# Side-chain swaps in a minibinder against guanylate kinase

The target was guanylate kinase from Prochlorococcus marinus.

Target sequence: MSSLGNLTVLTGPSGVGKGTIVRKILESHSDVWLSISATTRQPRSGEIDGEHYFFLEKKQFQEIIDKDGFLEWASFSNNFYGTPKKIVKEKIEKGTNVLLEIELEGARQIRKSFPEAFQIFLAPPNLYELEKRIRGRGTETEESIRDRLSIAEKELIAQKEFDAVVINEDIEKAFKEIEGFMGLKL

Starting binder: RGYPITPRGLLKLAKTAVQREDEEKARDIVRQFEREFPGSPEGEEAYRLYLGLSAYLKEKRRRQ

Predicted structure:
Amino acid sequence: MSSLGNLTVLTGPSGVGKGTIVRKILESHSDVWLSISATTRQPRSGEIDGEHYFFLEKKQFQEIIDKDGFLEWASFSNNFYGTPKKIVKEKIEKGTNVLLEIELEGARQIRKSFPEAFQIFLAPPNLYELEKRIRGRGTETEESIRDRLSIAEKELIAQKEFDAVVINEDIEKAFKEIEGFMGLKL
Amino acid sequence: RGYPITPRGLLKLAKTAVQREDEEKARDIVRQFEREFPGSPEGEEAYRLYLGLSAYLKEKRRRQ
Repeated sequence: MSSLGNLTVLTGPSGVGKGTIVRKILESHSDVWLSISATTRQPRSGEIDGEHYFFLEKKQFQEIIDKDGFLEWASFSNNFYGTPKKIVKEKIEKGTNVLLEIELEGARQIRKSFPEAFQIFLAPPNLYELEKRIRGRGTETEESIRDRLSIAEKELIAQKEFDAVVINEDIEKAFKEIEGFMGLKL
Repeated sequence: RGYPITPRGLLKLAKTAVQREDEEKARDIVRQFEREFPGSPEGEEAYRLYLGLSAYLKEKRRRQ
């Protein structure tokens, strides 16, 4: 029991660098498992059940909802997405550190369903820096950029809800801070 | 560095340190509470957890 794993939740606005941080953690720490979502969406070409998603039928997904079997779930584009409790708890019991990358509303649900989770908000230094990162891709319309920044402003207000806030000024420094909060050995 | 950790967050780190029997880390967290959040209820709980861990580890070593 003294060797139990943990659940860490990573949230932050689109474009803040969550994916890069997640990749660095997974590359550096074999004892971290990135949580896999369940979905009712059909697999796309090249997607593998149990690797990209747990692909469920709507009836199966609903049965898990009815048993309170998700840490969080939501609907999007006529499909359901959710984080199954069972696999997460099994990983933790085996000493695995579970990392869950999730949006704000999912994090709020987990605050109720798994209050012991350590919740980190990854923030840009300011909205100007986030805007620069979004524009650097070169594929977004001005309207799309404005919409993403409006969403990001609302999300930044919510950072007070989290256990810790990490500012992503320097990706290596942010990565090291997150490693520290997760209790990972260097 | 980053944004300050909250007392709630720091207490979660203390609980993890205690669960892992990491006395040095638990002690460091109590000292951090004393510096950054003096008098907080979370700091008082962390201190009680640390004292419990310290007593447990002392007794465990005596039985070996």

All structures and binding effects described here were predicted by computation, and none was measured in a laboratory.

(1) The first variant combined R8D, Q19R and R20K, and it ranked worse than the starting design. It could not be placed reliably on the target. Originally, binder R8 had formed a salt bridge with target D163, Q19 had rested against target L4, and R20 had hydrogen-bonded to target N97 and G183. An aspartate facing target D163 may have been repelled, although that swap was not tested alone.

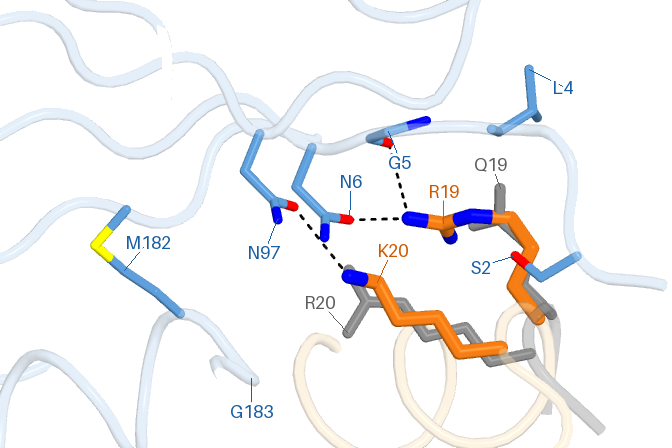
R20K and Q19R are shown near target L4, N6 and N97, with old side chains gray, new ones orange and target residues blue. Throughout, dashed lines are the polar contacts of just the one model drawn; the description keeps to bonds found in a majority of the models.

(2) R20M with K25W, again made on the starting design, was computed to be unfavorable. Methionine could not supply the side-chain hydrogen bonds of binder R20, at the end of helix 1, while K25 in helix 2 had no steady contact to lose. No dependable binding mode emerged, leaving the role of each swap unclear.

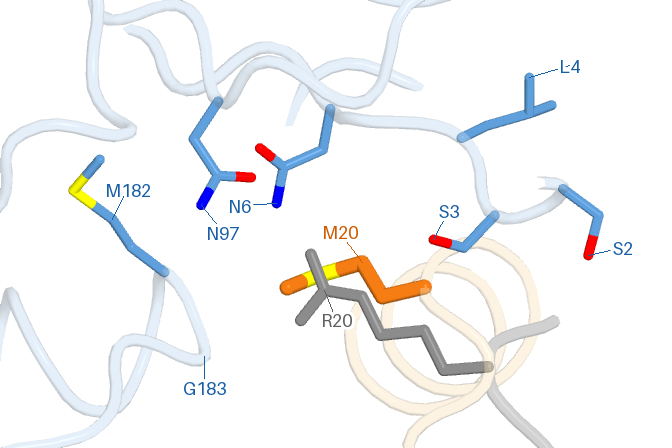
R20M is shown with target N6, N97 and G183.

(3) Q19R with E59A left predicted affinity about unchanged. Binder R19 kept the packing on target L4 and added a hydrogen bond to target N6, whereas position 59 in helix 3 stayed out of contact. The added bond brought no evident net gain, and the starting design remained the running best.

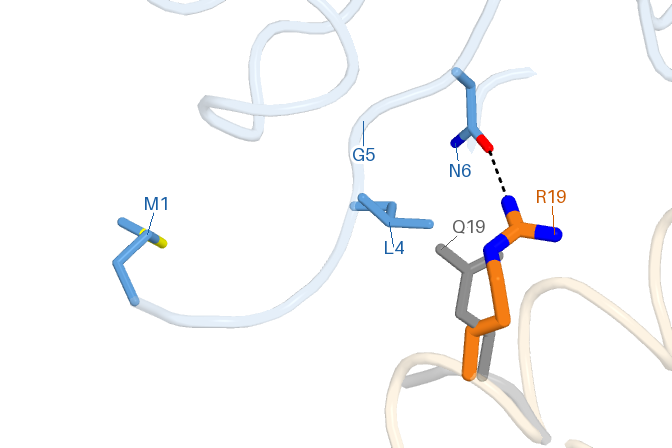
Q19R is shown beside target L4, G5 and N6.

(4) The variant carrying T16S and Q19R ranked worse. Binder T16 in helix 1 had only grazed target N6; S16 and R19 both hydrogen-bonded to it, and R19 also reached the backbone of target S3. Binder T6, however, lost its hydrogen bonds to target D163, which may have outweighed these gains.

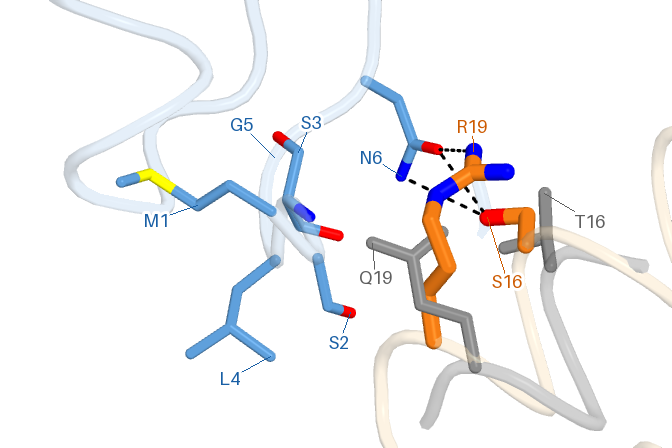
Q19R and T16S are shown with target S3, L4 and N6.

(5) With T16S, Q19R and K25W together, predicted affinity was far higher, and this variant became the running best. Binder W25 packed against target M182 and G183, where lysine had made no lasting contact. Binder S16 and R19 hydrogen-bonded to target N6, and R19 paired backbone to backbone with target L4. Only K25W separated this design from variant 4, so the tryptophan made the difference, probably by burying its broad ring against the target. It had not sufficed in variant 2, which suggests that its benefit depended on the accompanying residues.

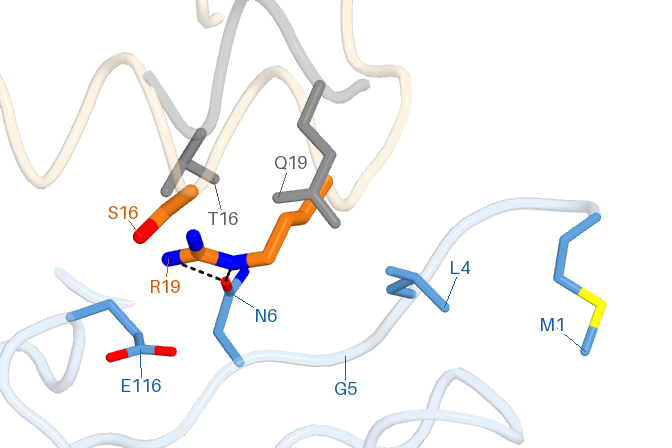
Q19R and T16S are shown with target L4, N6 and E116.

(6) Y3L with W25K ranked far worse than the new running best. Binder Y3, in the short strand, had lain against target Q159 and V165, and W25 against target M182 and G183. Neither replacement held a steady contact, and the binder shifted. Losing the tryptophan probably mattered, given variant 5, but Y3L may have contributed.

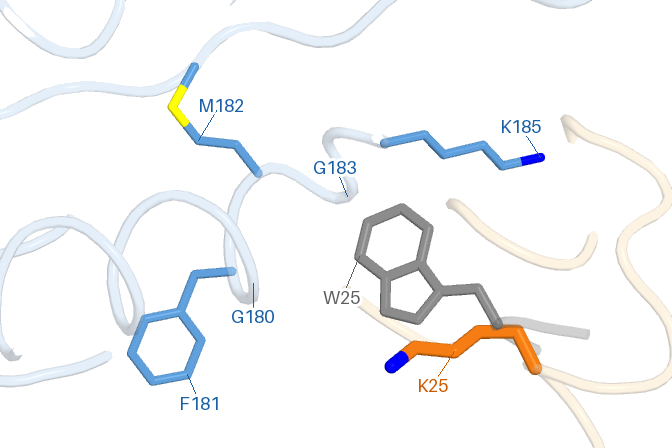
W25K is shown near target F181, M182 and G183.

(7) L13V and S16N, both in helix 1, were computed to be strongly unfavorable. Binder L13 had spanned target F118 and F181, whereas the shorter valine reached only F118. Binder N16 touched target N6 without the former backbone hydrogen bond, and R19 lost its bond to the same residue. Both thinner hydrophobic packing and lost polar contacts were plausible causes.

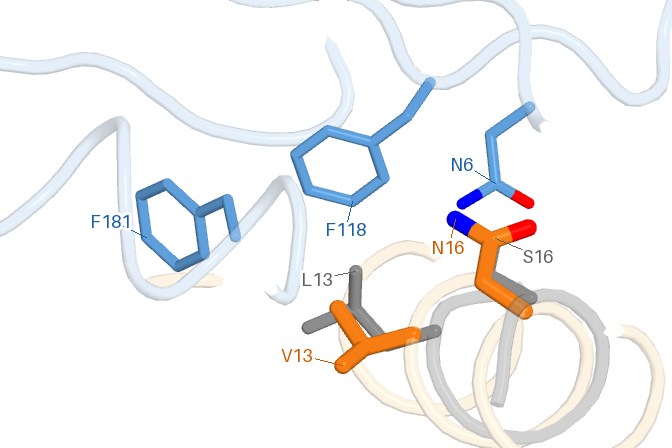
L13V and S16N are shown with target N6, F118 and F181.

(8) D28R with R62A ranked slightly better, and both swaps were carried forward. Neither position, in binder helices 2 and 3 respectively, touched the target consistently before or after. The contacts therefore did not explain this small gain.

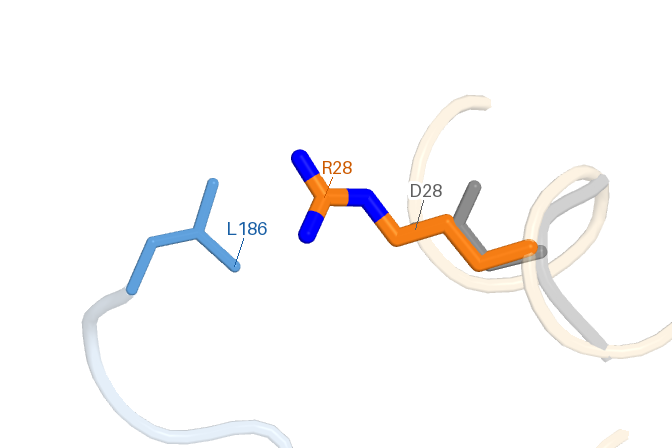
D28R is shown with target L186.

(9) Swapping in S16Q and R19Y gave a far lower predicted affinity. Binder Q16 still lay against target N6, and Y19 against target L4, but the hydrogen bonds from both positions disappeared and the binder moved. Packing alone seemed a poor substitute for polar contacts with this stretch of the target.

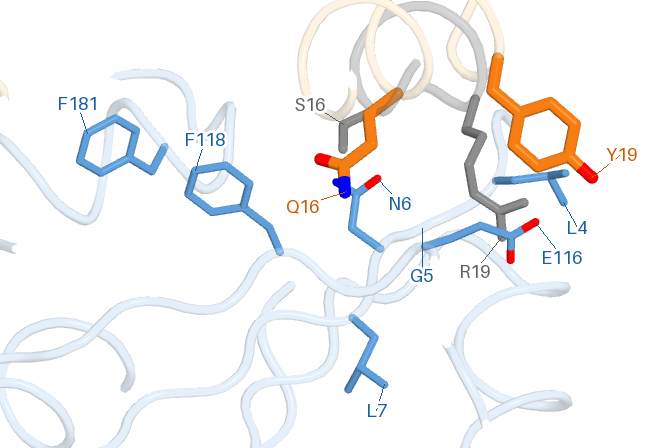
R19Y and S16Q are shown near target L4, N6 and F118.

(10) K12M with S16I ranked far worse. Binder K12 in helix 1 had formed a salt bridge with target D163 and hydrogen bonds to the backbone of target P115 and A117. Methionine preserved the packing on target F118 and D163 but, lacking the charged amine, none of those polar links. Binder I16 likewise touched target N6 without bonding to it, so either swap could have been costly.

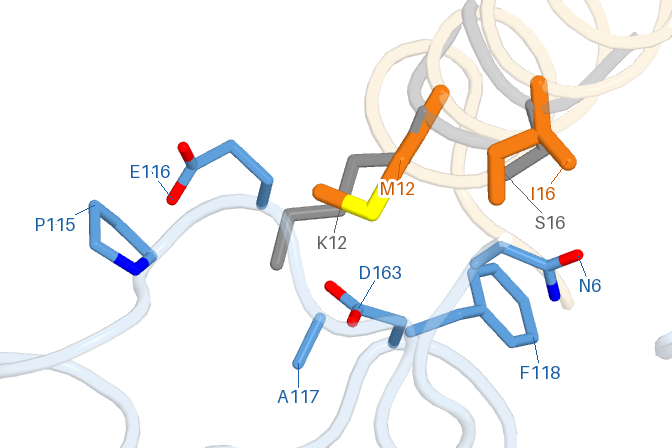
K12M and S16I are shown with target N6, P115, A117 and D163.

(11) The pair R20L and W25S was computed to be highly unfavorable, and the binder's position became uncertain. Binder R20 had hydrogen-bonded to the backbone of target L4 and G95, which a leucine side chain cannot do. Serine was presumably also too small to cover target M182 and G183 as tryptophan had.

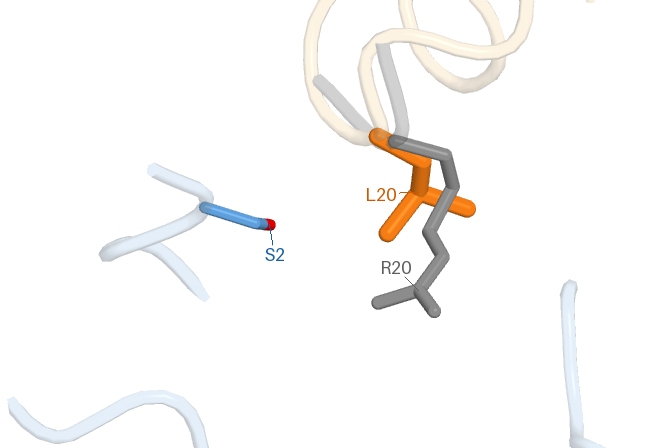
R20L is shown near target S2, with the old binder laid onto the new pose.

(12) P4T with R20M ranked far better and became the running best. Binder P4 had made no steady contact, but T4 formed a backbone hydrogen bond with target V165, and binder G2 paired similarly with target I167. Binder Y3 and I5 gained packing on target V166 and A164, respectively. Proline lacks a backbone NH and restricts the chain, so its removal plausibly let the binder strand lie along the target strand. Meanwhile, binder M20 exchanged the arginine's hydrogen bonds for packing on target N6. Neither swap was isolated, so the gain belonged to the pair.

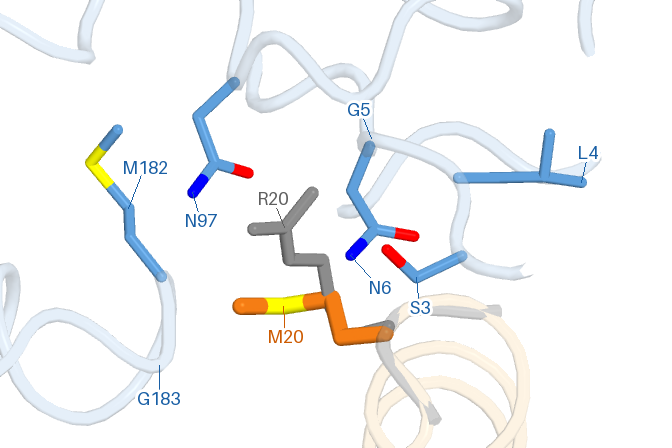
R20M is shown with target L4, N6 and N97.

(13) For Y3F, E21S and W25N together, predicted affinity was far lower. Binder F3 retained the tyrosine's packing on target V166, E177 and F181. In contrast, loop residue S21 lost touch with target S3, and N25 gave up the tryptophan's patch, which by now included target F181 alongside M182 and G183. The contacts pointed toward these latter swaps more than toward the missing hydroxyl.

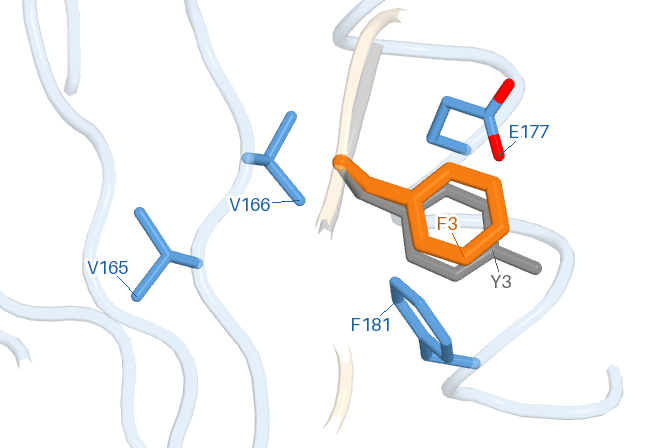
Y3F is shown with target V166, E177 and F181.

(14) T6N, L13W and E21D were jointly computed to be unfavorable. Binder N6 kept the backbone pairing with target D163, but the shorter D21 no longer reached target S3. Binder W13 contacted target G180 and F181 while leaving F118, and binder S16 and R19 lost backbone hydrogen bonds. The bulky ring may have displaced helix 1, though its effect could not be separated from the others.

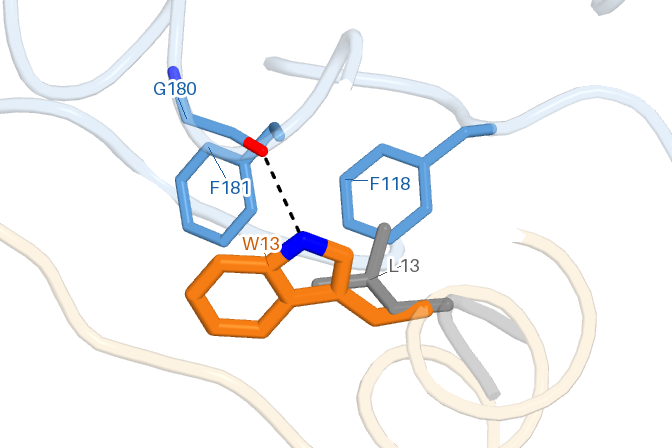
L13W is shown beside target F118, G180 and F181.

(15) W25K with R28D ranked far worse. Binder K25 hydrogen-bonded to the backbone of target G180 in place of the tryptophan's broad packing, and contacts from S16 and R19 were lost too. R28D removed a positive charge that had come to lie near target K185, but any relief of repulsion was evidently too small to compensate.

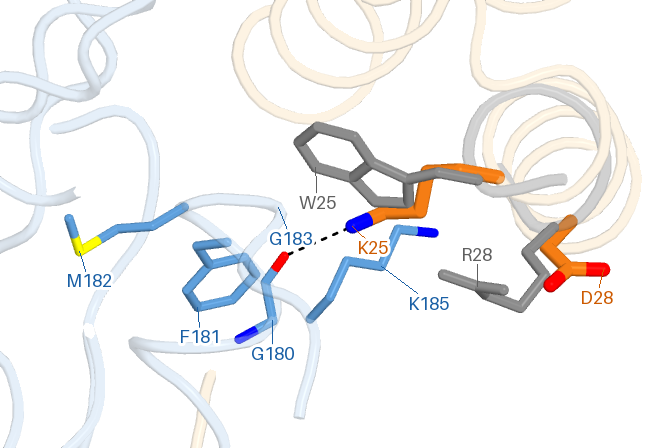
W25K and R28D are shown with target G180, M182 and K185.

(16) Combining R19Q, W25K and L49I lowered predicted affinity. Binder Q19 hydrogen-bonded to the backbone of target L4 but lacked the arginine's link to target N6, and K25 only brushed target G180 and G183. Position 49 in helix 3 had no steady target contact in either form, making the other swaps the likelier causes.

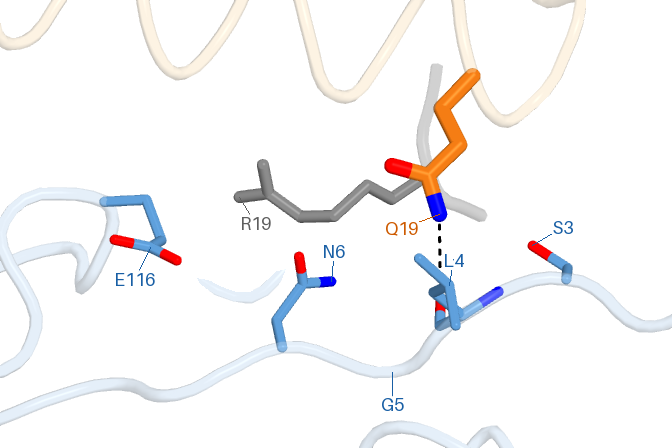
R19Q is shown near target S3, L4 and N6.

(17) T4D with S16H ranked about level with the running best and was not carried forward. Binder D4 kept the backbone bond to target V165, consistent with a contact that depends little on the side chain. Binder H16 retained the backbone hydrogen bond to target N6, packed against target N6 and F118, and bonded to the backbone of target E116. A larger residue could therefore fit at position 16, so size alone did not explain variants 7, 9 and 10.

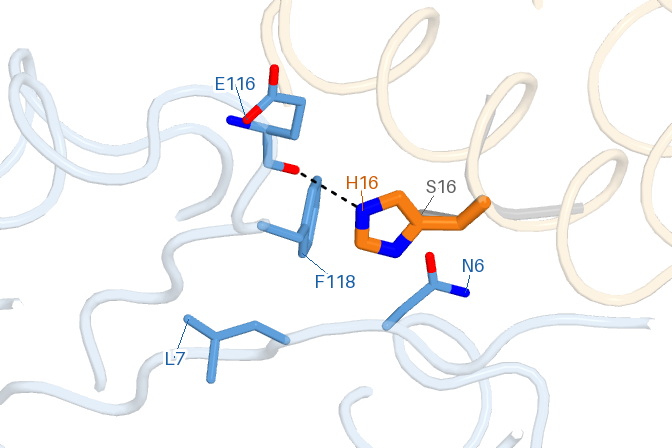
S16H is shown with target N6, E116 and F118.

(18) G9Y with M20Y was computed to be strongly unfavorable, and no reliable arrangement of the complex was found. Binder G9 in helix 1 had just skimmed target F118 and D163, so a tyrosine there may have had no room. Tyrosine might also have disturbed the fit of binder position 20 against target N6.

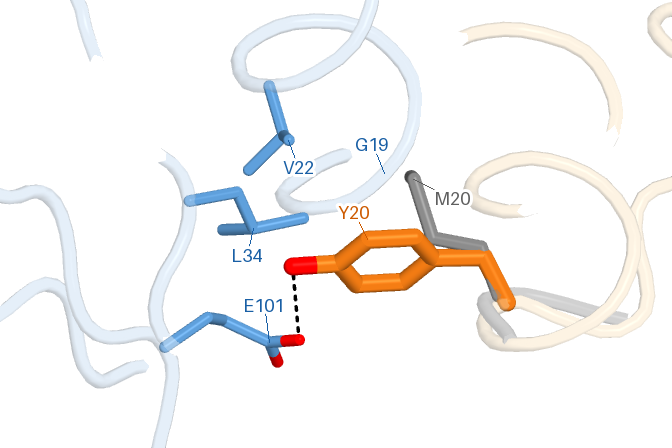
M20Y is shown near target G19, V22, L34 and E101, with the old binder laid onto the new pose.

(19) R19Q with W25K ranked worse. Binder Q19 engaged target S2 instead of L4 and N6, while K25 made only glancing contact with target G180 and G183. Binder I5 also lost its packing on target F118 and A164. The resemblance to variant 16 indicated that L49I had not been needed for that decline.

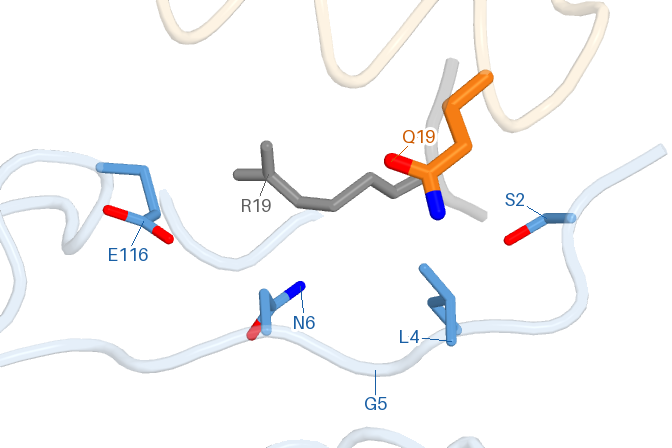
R19Q is shown with target S2, L4 and N6.

The best design overall was variant 12, which ranked far better than the start and had a confidently predicted interface. It carried P4T, T16S, Q19R, R20M, K25W, D28R and R62A.

Final binder: RGYTITPRGLLKLAKSAVRMEDEEWARRIVRQFEREFPGSPEGEEAYRLYLGLSAYLKEKRARQ

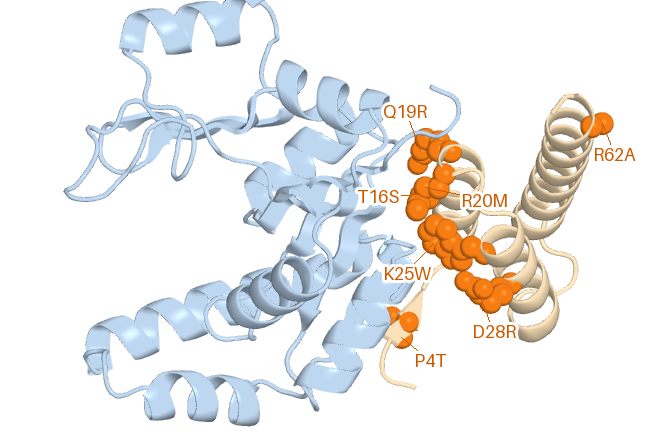
The whole final complex is shown with the target pale blue, the binder pale orange and the side chains that differ from the start as orange spheres.

Taken together, the predictions favored a binder that combined hydrophobic packing with hydrogen bonds to the target's backbone. The clearest preference was for tryptophan at binder position 25, covering target F181, M182 and G183. Every variant that replaced it with a polar or charged residue ranked worse, although each carried other swaps. Leucine at position 13 bridged target F118 and F181, as neither valine nor tryptophan did. In the binder strand, the favored arrangement had an aromatic residue at position 3 and a residue other than proline at position 4, with backbone pairing to target D163, V165 and I167 along the strand and its flanks.

Along helix 1, the predictions favored lysine at position 12, facing target D163 and nearby backbone, and arginine at position 19, engaging target L4 and N6. Position 16 accepted serine or histidine, both of which preserved the backbone bond to target N6, and methionine served at position 20 in the company of P4T. On the evidence of combined swaps, the choices to avoid were an acid at position 8, a bulky ring at position 9, and substitutions at positions 12, 16 or 19 that kept the packing but gave up the hydrogen bonds.